# Fitting a minibinder to a nuclear transport factor 2 family protein

The surface this binder covers is mostly β-strand, bordered by helix and loop residues, with both polar and nonpolar side chains. It belongs to a nuclear transport factor 2 family protein from Streptomyces.

Target sequence: MTLDFSSVIDLPPMTVPLDEYVQVLGQAFAPFSATHHTITGHVIEIDGDRATLHAHVRAEHWVPTERAGGGPDRWLVIGFYDNEAIRTPQGWRLSSVKLTATHQENAHLPGPAPVT

Starting minibinder, 93 residues: GKITAEMYLSDGEKPTNSTVTSESSDAMVMAIVDDDGNLLFASLLVNANFVVVDPNGDYETIDLNDSYDVTKVELERDDDGKVTKVTIVLEEQ

A model of the two together, with the target as the first chain:
Amino acid sequence: MTLDFSSVIDLPPMTVPLDEYVQVLGQAFAPFSATHHTITGHVIEIDGDRATLHAHVRAEHWVPTERAGGGPDRWLVIGFYDNEAIRTPQGWRLSSVKLTATHQENAHLPGPAPVT
Amino acid sequence: GKITAEMYLSDGEKPTNSTVTSESSDAMVMAIVDDDGNLLFASLLVNANFVVVDPNGDYETIDLNDSYDVTKVELERDDDGKVTKVTIVLEEQ
Repeated sequence: MTLDFSSVIDLPPMTVPLDEYVQVLGQAFAPFSATHHTITGHVIEIDGDRATLHAHVRAEHWVPTERAGGGPDRWLVIGFYDNEAIRTPQGWRLSSVKLTATHQENAHLPGPAPVT
Repeated sequence: GKITAEMYLSDGEKPTNSTVTSESSDAMVMAIVDDDGNLLFASLLVNANFVVVDPNGDYETIDLNDSYDVTKVELERDDDGKVTKVTIVLEEQ
């Protein structure tokens, strides 16, 4: 599975097993107190055993109050996903995920936790 | 915690709206429909949980976090039998 979140985190694109992909996301994104993601405008193409998706995303993430330090607590990402899926003997599976952020607010919030 | 994903699939074309509400994670949802608007699969990847739902509402988990269980998978259909909404709920145990 290929992962490209380089537009929002300081990590290069990578190809990793699915269980490692889950751990990479958990380490790259600090725990949030709430999230809300809205995905719209899906453009889907199917070519045999492969599918592609392009979609708009508005992703909102809130950090715990103590992490905000009296400042803004919502990380906003606006952009696009360009994802791929493949048909396997077990059914369809995600094979590639790419996020392209076109706008962000409070982009510092997913960084390292403040030392207290 | 509780994770609720709702995917709305517009009339015969493609998913036009998906929302995920979560207490503690980023989330990604994806639904694929064919050219006739029939669901091929829906997926939810959130907080170290990966769930895949087939057109019959059967599901499988691929790397489920031991602290979360799938408590709901629901498909809503129109009068032609096409899936118009997918709901997936995970709850922390």

None of these binders has been made or assayed, so all structures and binding effects are predictions. Each variant is built from, and compared with, the best design so far, called the baseline. The first baseline is the starting design, which cannot be placed reliably on the target. Residues belong to the binder unless marked as the target's.

## What do K to E at position 14 and F to I at position 41 do?

The variant comes out behind in the prediction. It reverses a loop charge and removes a ring from strand 4, but without a dependable pose, contacts cannot explain the result.

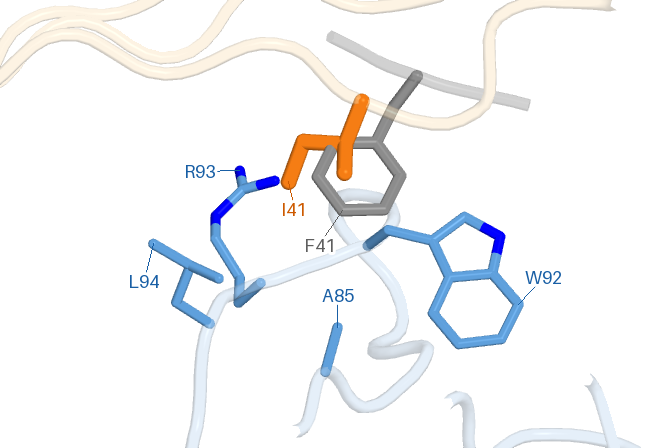
F to I at position 41, with the old side chain gray, the new one orange, and target A85, W92, R93 and L94 blue. The close-ups each come from a single predicted structure, whose polar contacts are dashed; the text goes by what most predictions agree on, which may be fewer bonds.

## What about P to N at position 15, T to W at 16, A to N at 27 and S to E at 43?

The prediction is about level, and the baseline stays. With three loop mutations and a new charge on strand 4, the binder's placement remains uncertain.

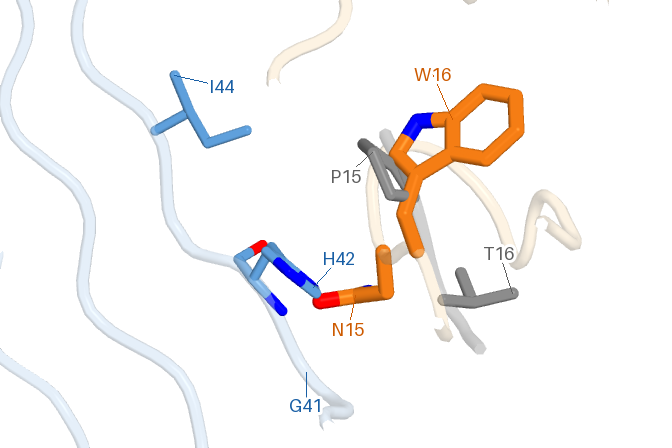
T to W at position 16 and P to N at 15, with target G41, H42 and I44.

## How do N to T at position 17, M to L at 30, L to I at 40 and E to K at 60 fare?

Together they are computed to be unfavorable. Each sits on a different strand, and there is no trustworthy interface to show which matters.

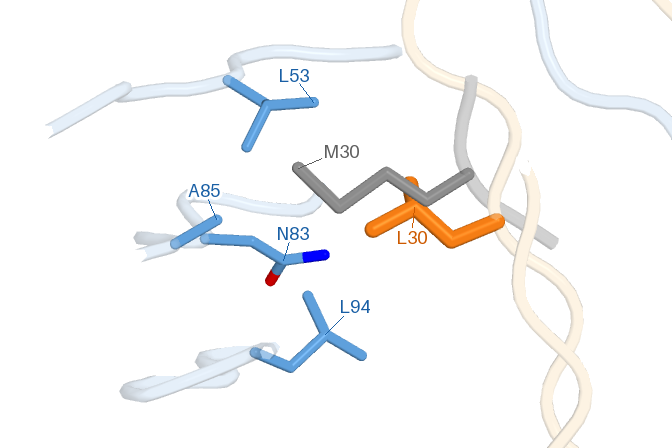
M to L at position 30, with target L53, N83, A85 and L94.

## What follows from K to V at position 14, P to A at 15, S to V at 18 and E to N at 23?

This variant is inferior by the score. Removing charges from a loop and strand 2 while adding small nonpolar groups leaves the pose unresolved.

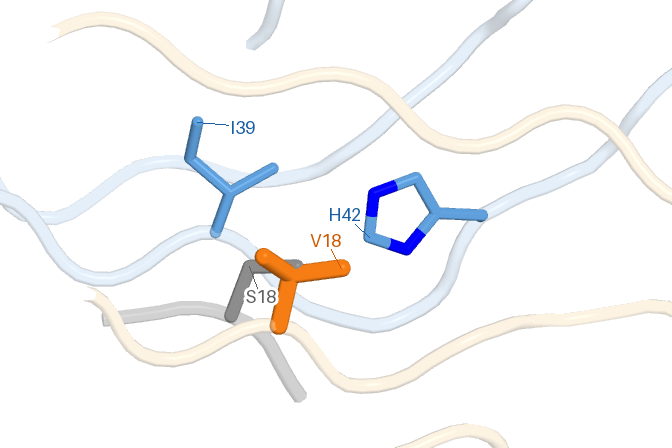
S to V at position 18, with target I39 and H42.

## What does F to V at position 41 do alone?

It is predicted to diminish binding. Both variants with a β-branched residue here trail the start, so that shape may suit the site poorly, though no reliable contacts support the inference.

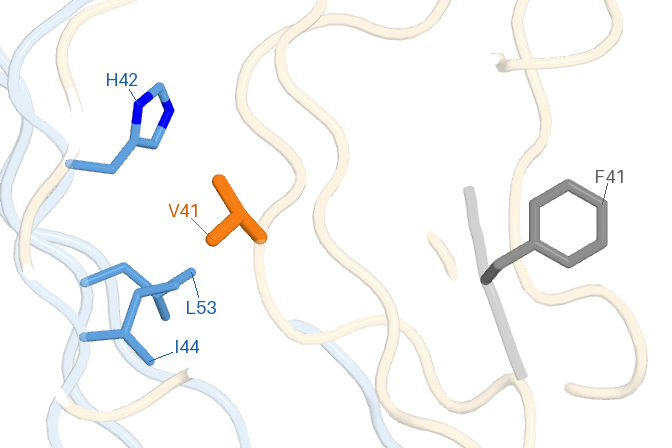
F to V at position 41, the old binder overlaid on the new pose, with target H42, I44 and L53.

## What happens with S to N at position 24 and A to H at position 31?

The pair comes out ahead in the prediction and becomes the baseline. The binder now has a well-defined pose. Loop residue N24 forms backbone-to-backbone hydrogen bonds with target F32 and S33, while H31 on strand 3 rests against target H42.

Asparagine may favor a loop shape that presents the backbone, and histidine offers a ring for packing that alanine lacks. Neither mutation can be credited alone.

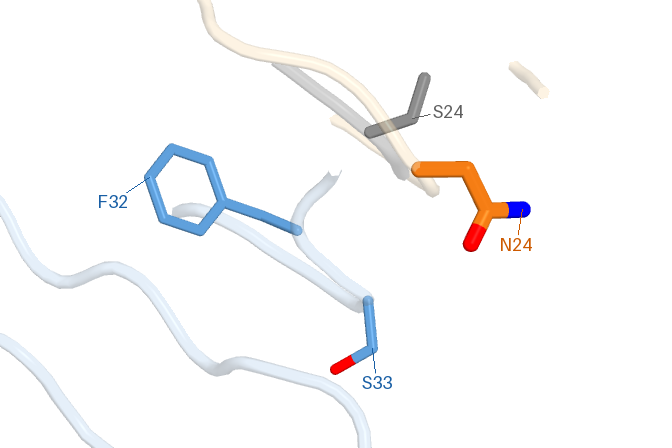
S to N at position 24, with target F32 and S33.

## What comes of F to M at position 41, A to G at 48, N to P at 49 and F to H at 50?

The variant is superior by the score, and all four mutations carry forward. F41 lay against target A85, W92 and L94, whereas flexible M41 meets target W92 and R93. In the loop, G48 only grazes the target, much as A48 did, but P49 settles on target V22 where N49 had no lasting partner. H50 keeps the contact with target L18 and gives up target L94.

Elsewhere, I32 reaches target W92, L45 reaches target L94, and T16 hydrogen-bonds to the backbone of target H42, while D26 leaves target F29. A better overall nonpolar fit may explain the gain.

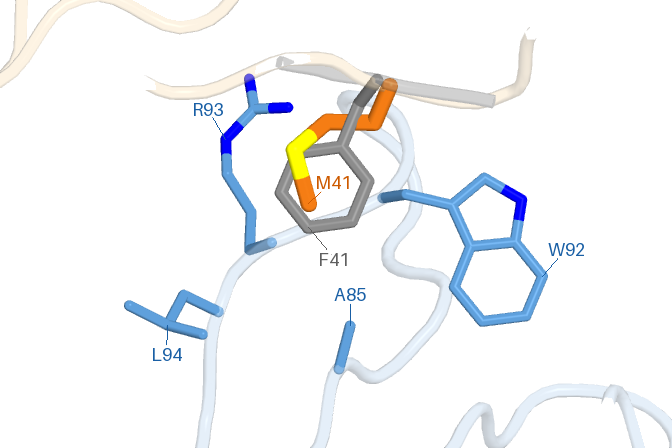
F to M at position 41, with target A85, W92, R93 and L94.

## How about T to S at position 21, H to A at 31, L to R at 40 and D to K at 63?

This variant falls far behind in the prediction. S21 swaps packing for a hydrogen bond with target H36, and K63 loses what was only a glancing contact. A31 and T16 both lose target H42. L40 nestled against target I46 and W92, but R40 merely brushes the latter. Losing the histidine ring and putting a charge beside a nonpolar patch are both plausible costs.

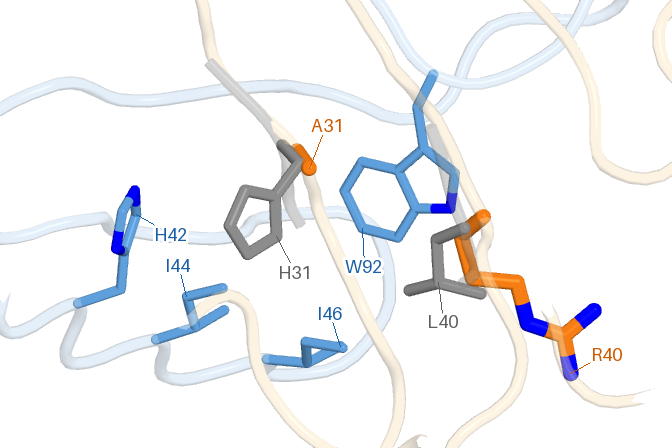
H to A at position 31 and L to R at 40, with target H42, I44, I46 and W92.

## What is the effect of S to F at position 43?

It is predicted to boost binding greatly and joins the baseline. S43, on strand 4, had no consistent contact, whereas F43 spans target W92, R93 and L94. The large ring probably fills space that serine left open, covering nonpolar surface.

M30 also gains target Y81, and I32 gains target I46 and L53. The gains apparently outweigh the loss of T16's hydrogen bonds to target H42 and M28's contact with target V97.

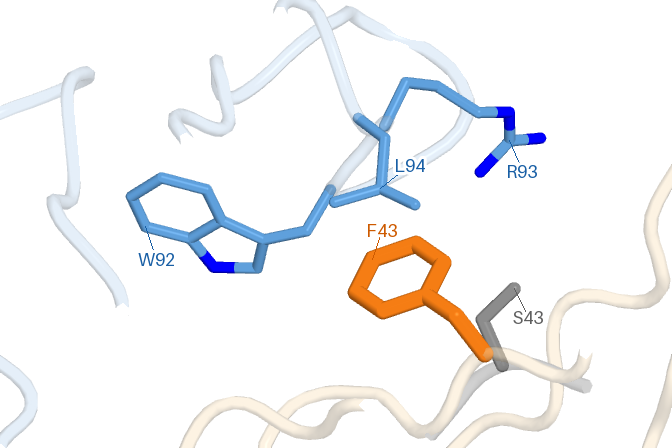
S to F at position 43, with target W92, R93 and L94.

## Where do M to V at position 30 and L to I at position 40 lead?

They are computed to be strongly unfavorable. M30 reached target L53, A55 and Y81, and L40 touched target W92. Neither replacement holds a contact, and the pose shifts. Being hydrophobic seems insufficient here: valine is shorter than methionine, and isoleucine branches closer to the backbone than leucine.

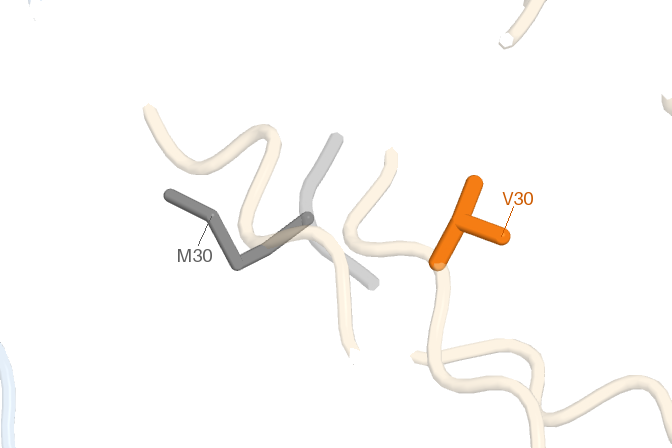
M to V at position 30, the old binder overlaid on the new pose, with no target residue near enough to draw.

## What do N to T at position 24 and E to Q at position 60 change?

The result is far inferior by the score, and the binder can no longer be placed with confidence. N24 shared a backbone hydrogen bond with target S33, and E60 on strand 6 formed a salt bridge with target R93. Threonine may reshape the loop, and neutral glutamine cannot form that bridge. Either or both could be responsible.

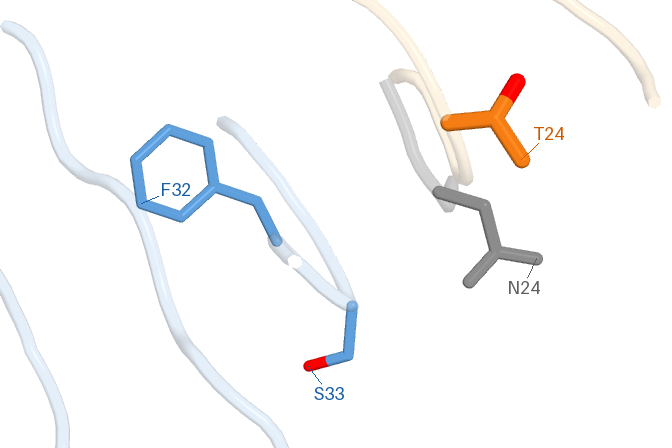
N to T at position 24, with target F32 and S33.

## How do H to A at position 31, L to A at 39, N to D at 47 and P to V at 49 compare?

They are predicted to diminish binding sharply. A31 loses target H42, D47 loses N47's contact with target L25, and V49 lacks proline's hold on target V22. Position 39 has no steady partner either way. The cost may come from loosening contacts at both the target's histidine and its helix.

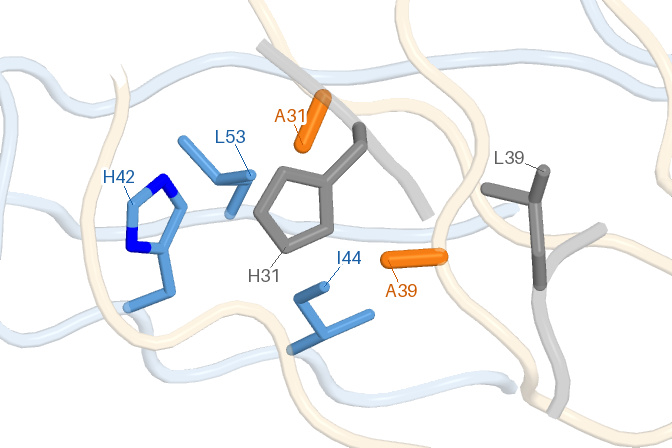
H to A at position 31 and L to A at 39, with target H42, I44 and L53.

## What results from H to A at position 31 and F to D at position 43?

The prediction puts this variant far behind. A31 again loses target H42, and D43 keeps target L94 but not target W92 or R93. A short, charged side chain seems a poor substitute for the ring, even near an arginine, though the two effects cannot be separated.

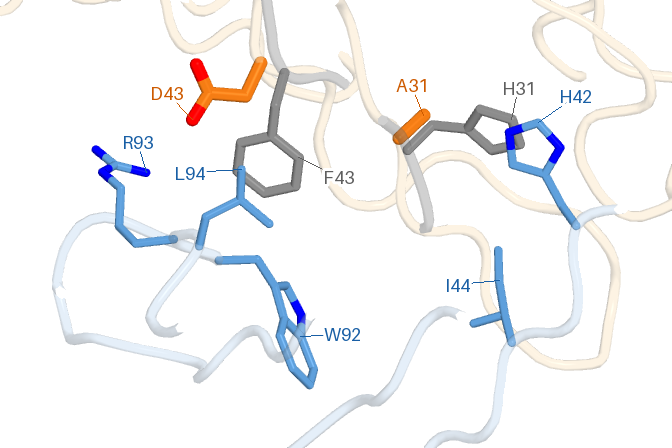
F to D at position 43 and H to A at 31, with target H42, I44, W92, R93 and L94.

## What does V to L at position 29 bring?

The score is essentially unchanged, so V29 stays. On strand 3, valine sat against target I39, which leucine only skims. New hydrogen bonds to target T35 and T40 may offset contacts lost at target H37 and I39.

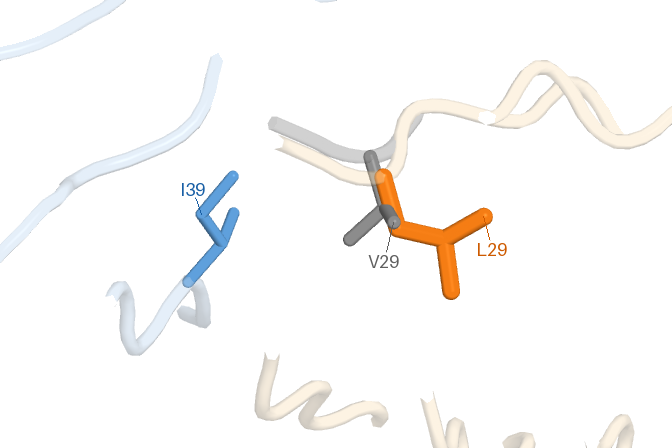
V to L at position 29, with target I39.

## How does the design respond to M to F at position 28 and M to Y at position 30?

The pair is computed to be unfavorable. F28 keeps target Y81 and adds target H37. Y30 also keeps target Y81 but trades target L53 and A55 for target N83 and L94, while L40 loses target W92. Rigid rings may fit this stretch less well than pliable methionine.

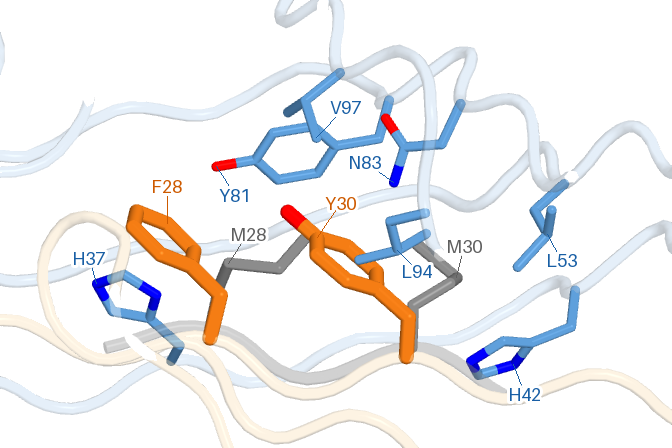
M to Y at position 30 and M to F at 28, with target H37, L53, Y81, N83 and L94 among those drawn.

## What about L to H at position 40 and D to E at position 63?

This variant is inferior by the score. H40 meets target I46 instead of target W92, while loop position 63 touches target L18 either way. M30 loses target Y81 and gains target N83 and L94, and V52 leaves target R93. The more polar residue at 40 is a plausible cause, though it is not isolated.

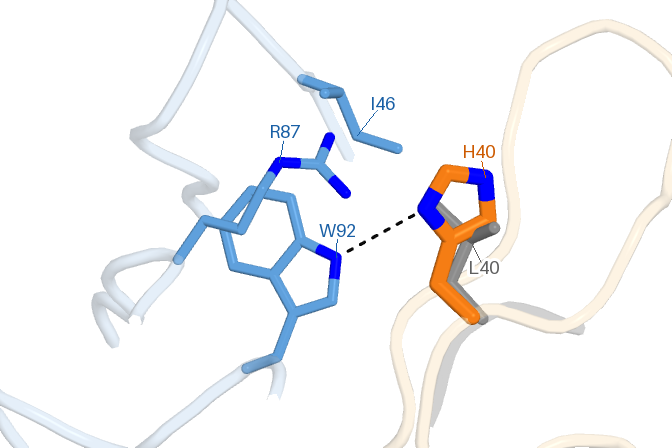
L to H at position 40, with target I46, R87 and W92.

## The resulting design

The best design comes out far ahead of the start in the prediction. It carries S to N at position 24, A to H at 31, F to M at 41, S to F at 43, A to G at 48, N to P at 49 and F to H at 50.

Final sequence: GKITAEMYLSDGEKPTNSTVTSENSDAMVMHIVDDDGNLLMAFLLVNGPHVVVDPNGDYETIDLNDSYDVTKVELERDDDGKVTKVTIVLEEQ

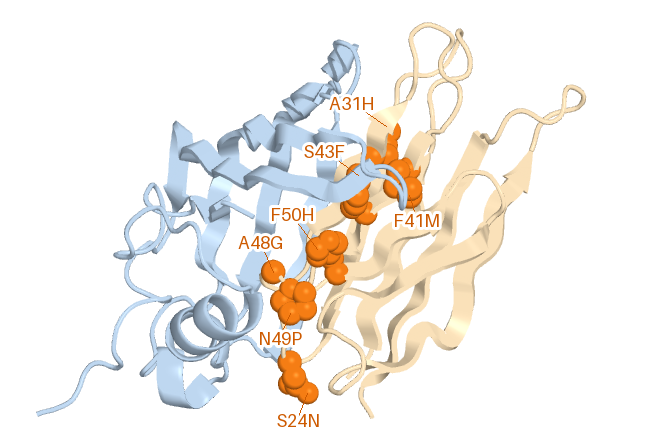
The final complex, with the target pale blue, the binder pale orange, and side chains that differ from the start as orange spheres.

## What does this target want from a binder?

The predictions favor backbone pairing beside well-fitted nonpolar packing. S18, V20, S22 and N24 pair with target I39, H37, T35 and S33. The clearest side-chain preference is phenylalanine at 43, across target W92, R93 and L94, supported by nonpolar I32, L40, M41 and L45.

Evidence from combined mutations also favors flexible methionine at 30 against target L53, A55 and Y81, histidine at 31 against target H42, and proline at 49 against target V22. It likewise supports asparagine at 24 and a negative charge at 60 facing target R93.

The predictions argue against shortening or rigidifying residue 30, trimming 31 to alanine, replacing the leucine at 40, or exchanging the ring at 43 for an acid.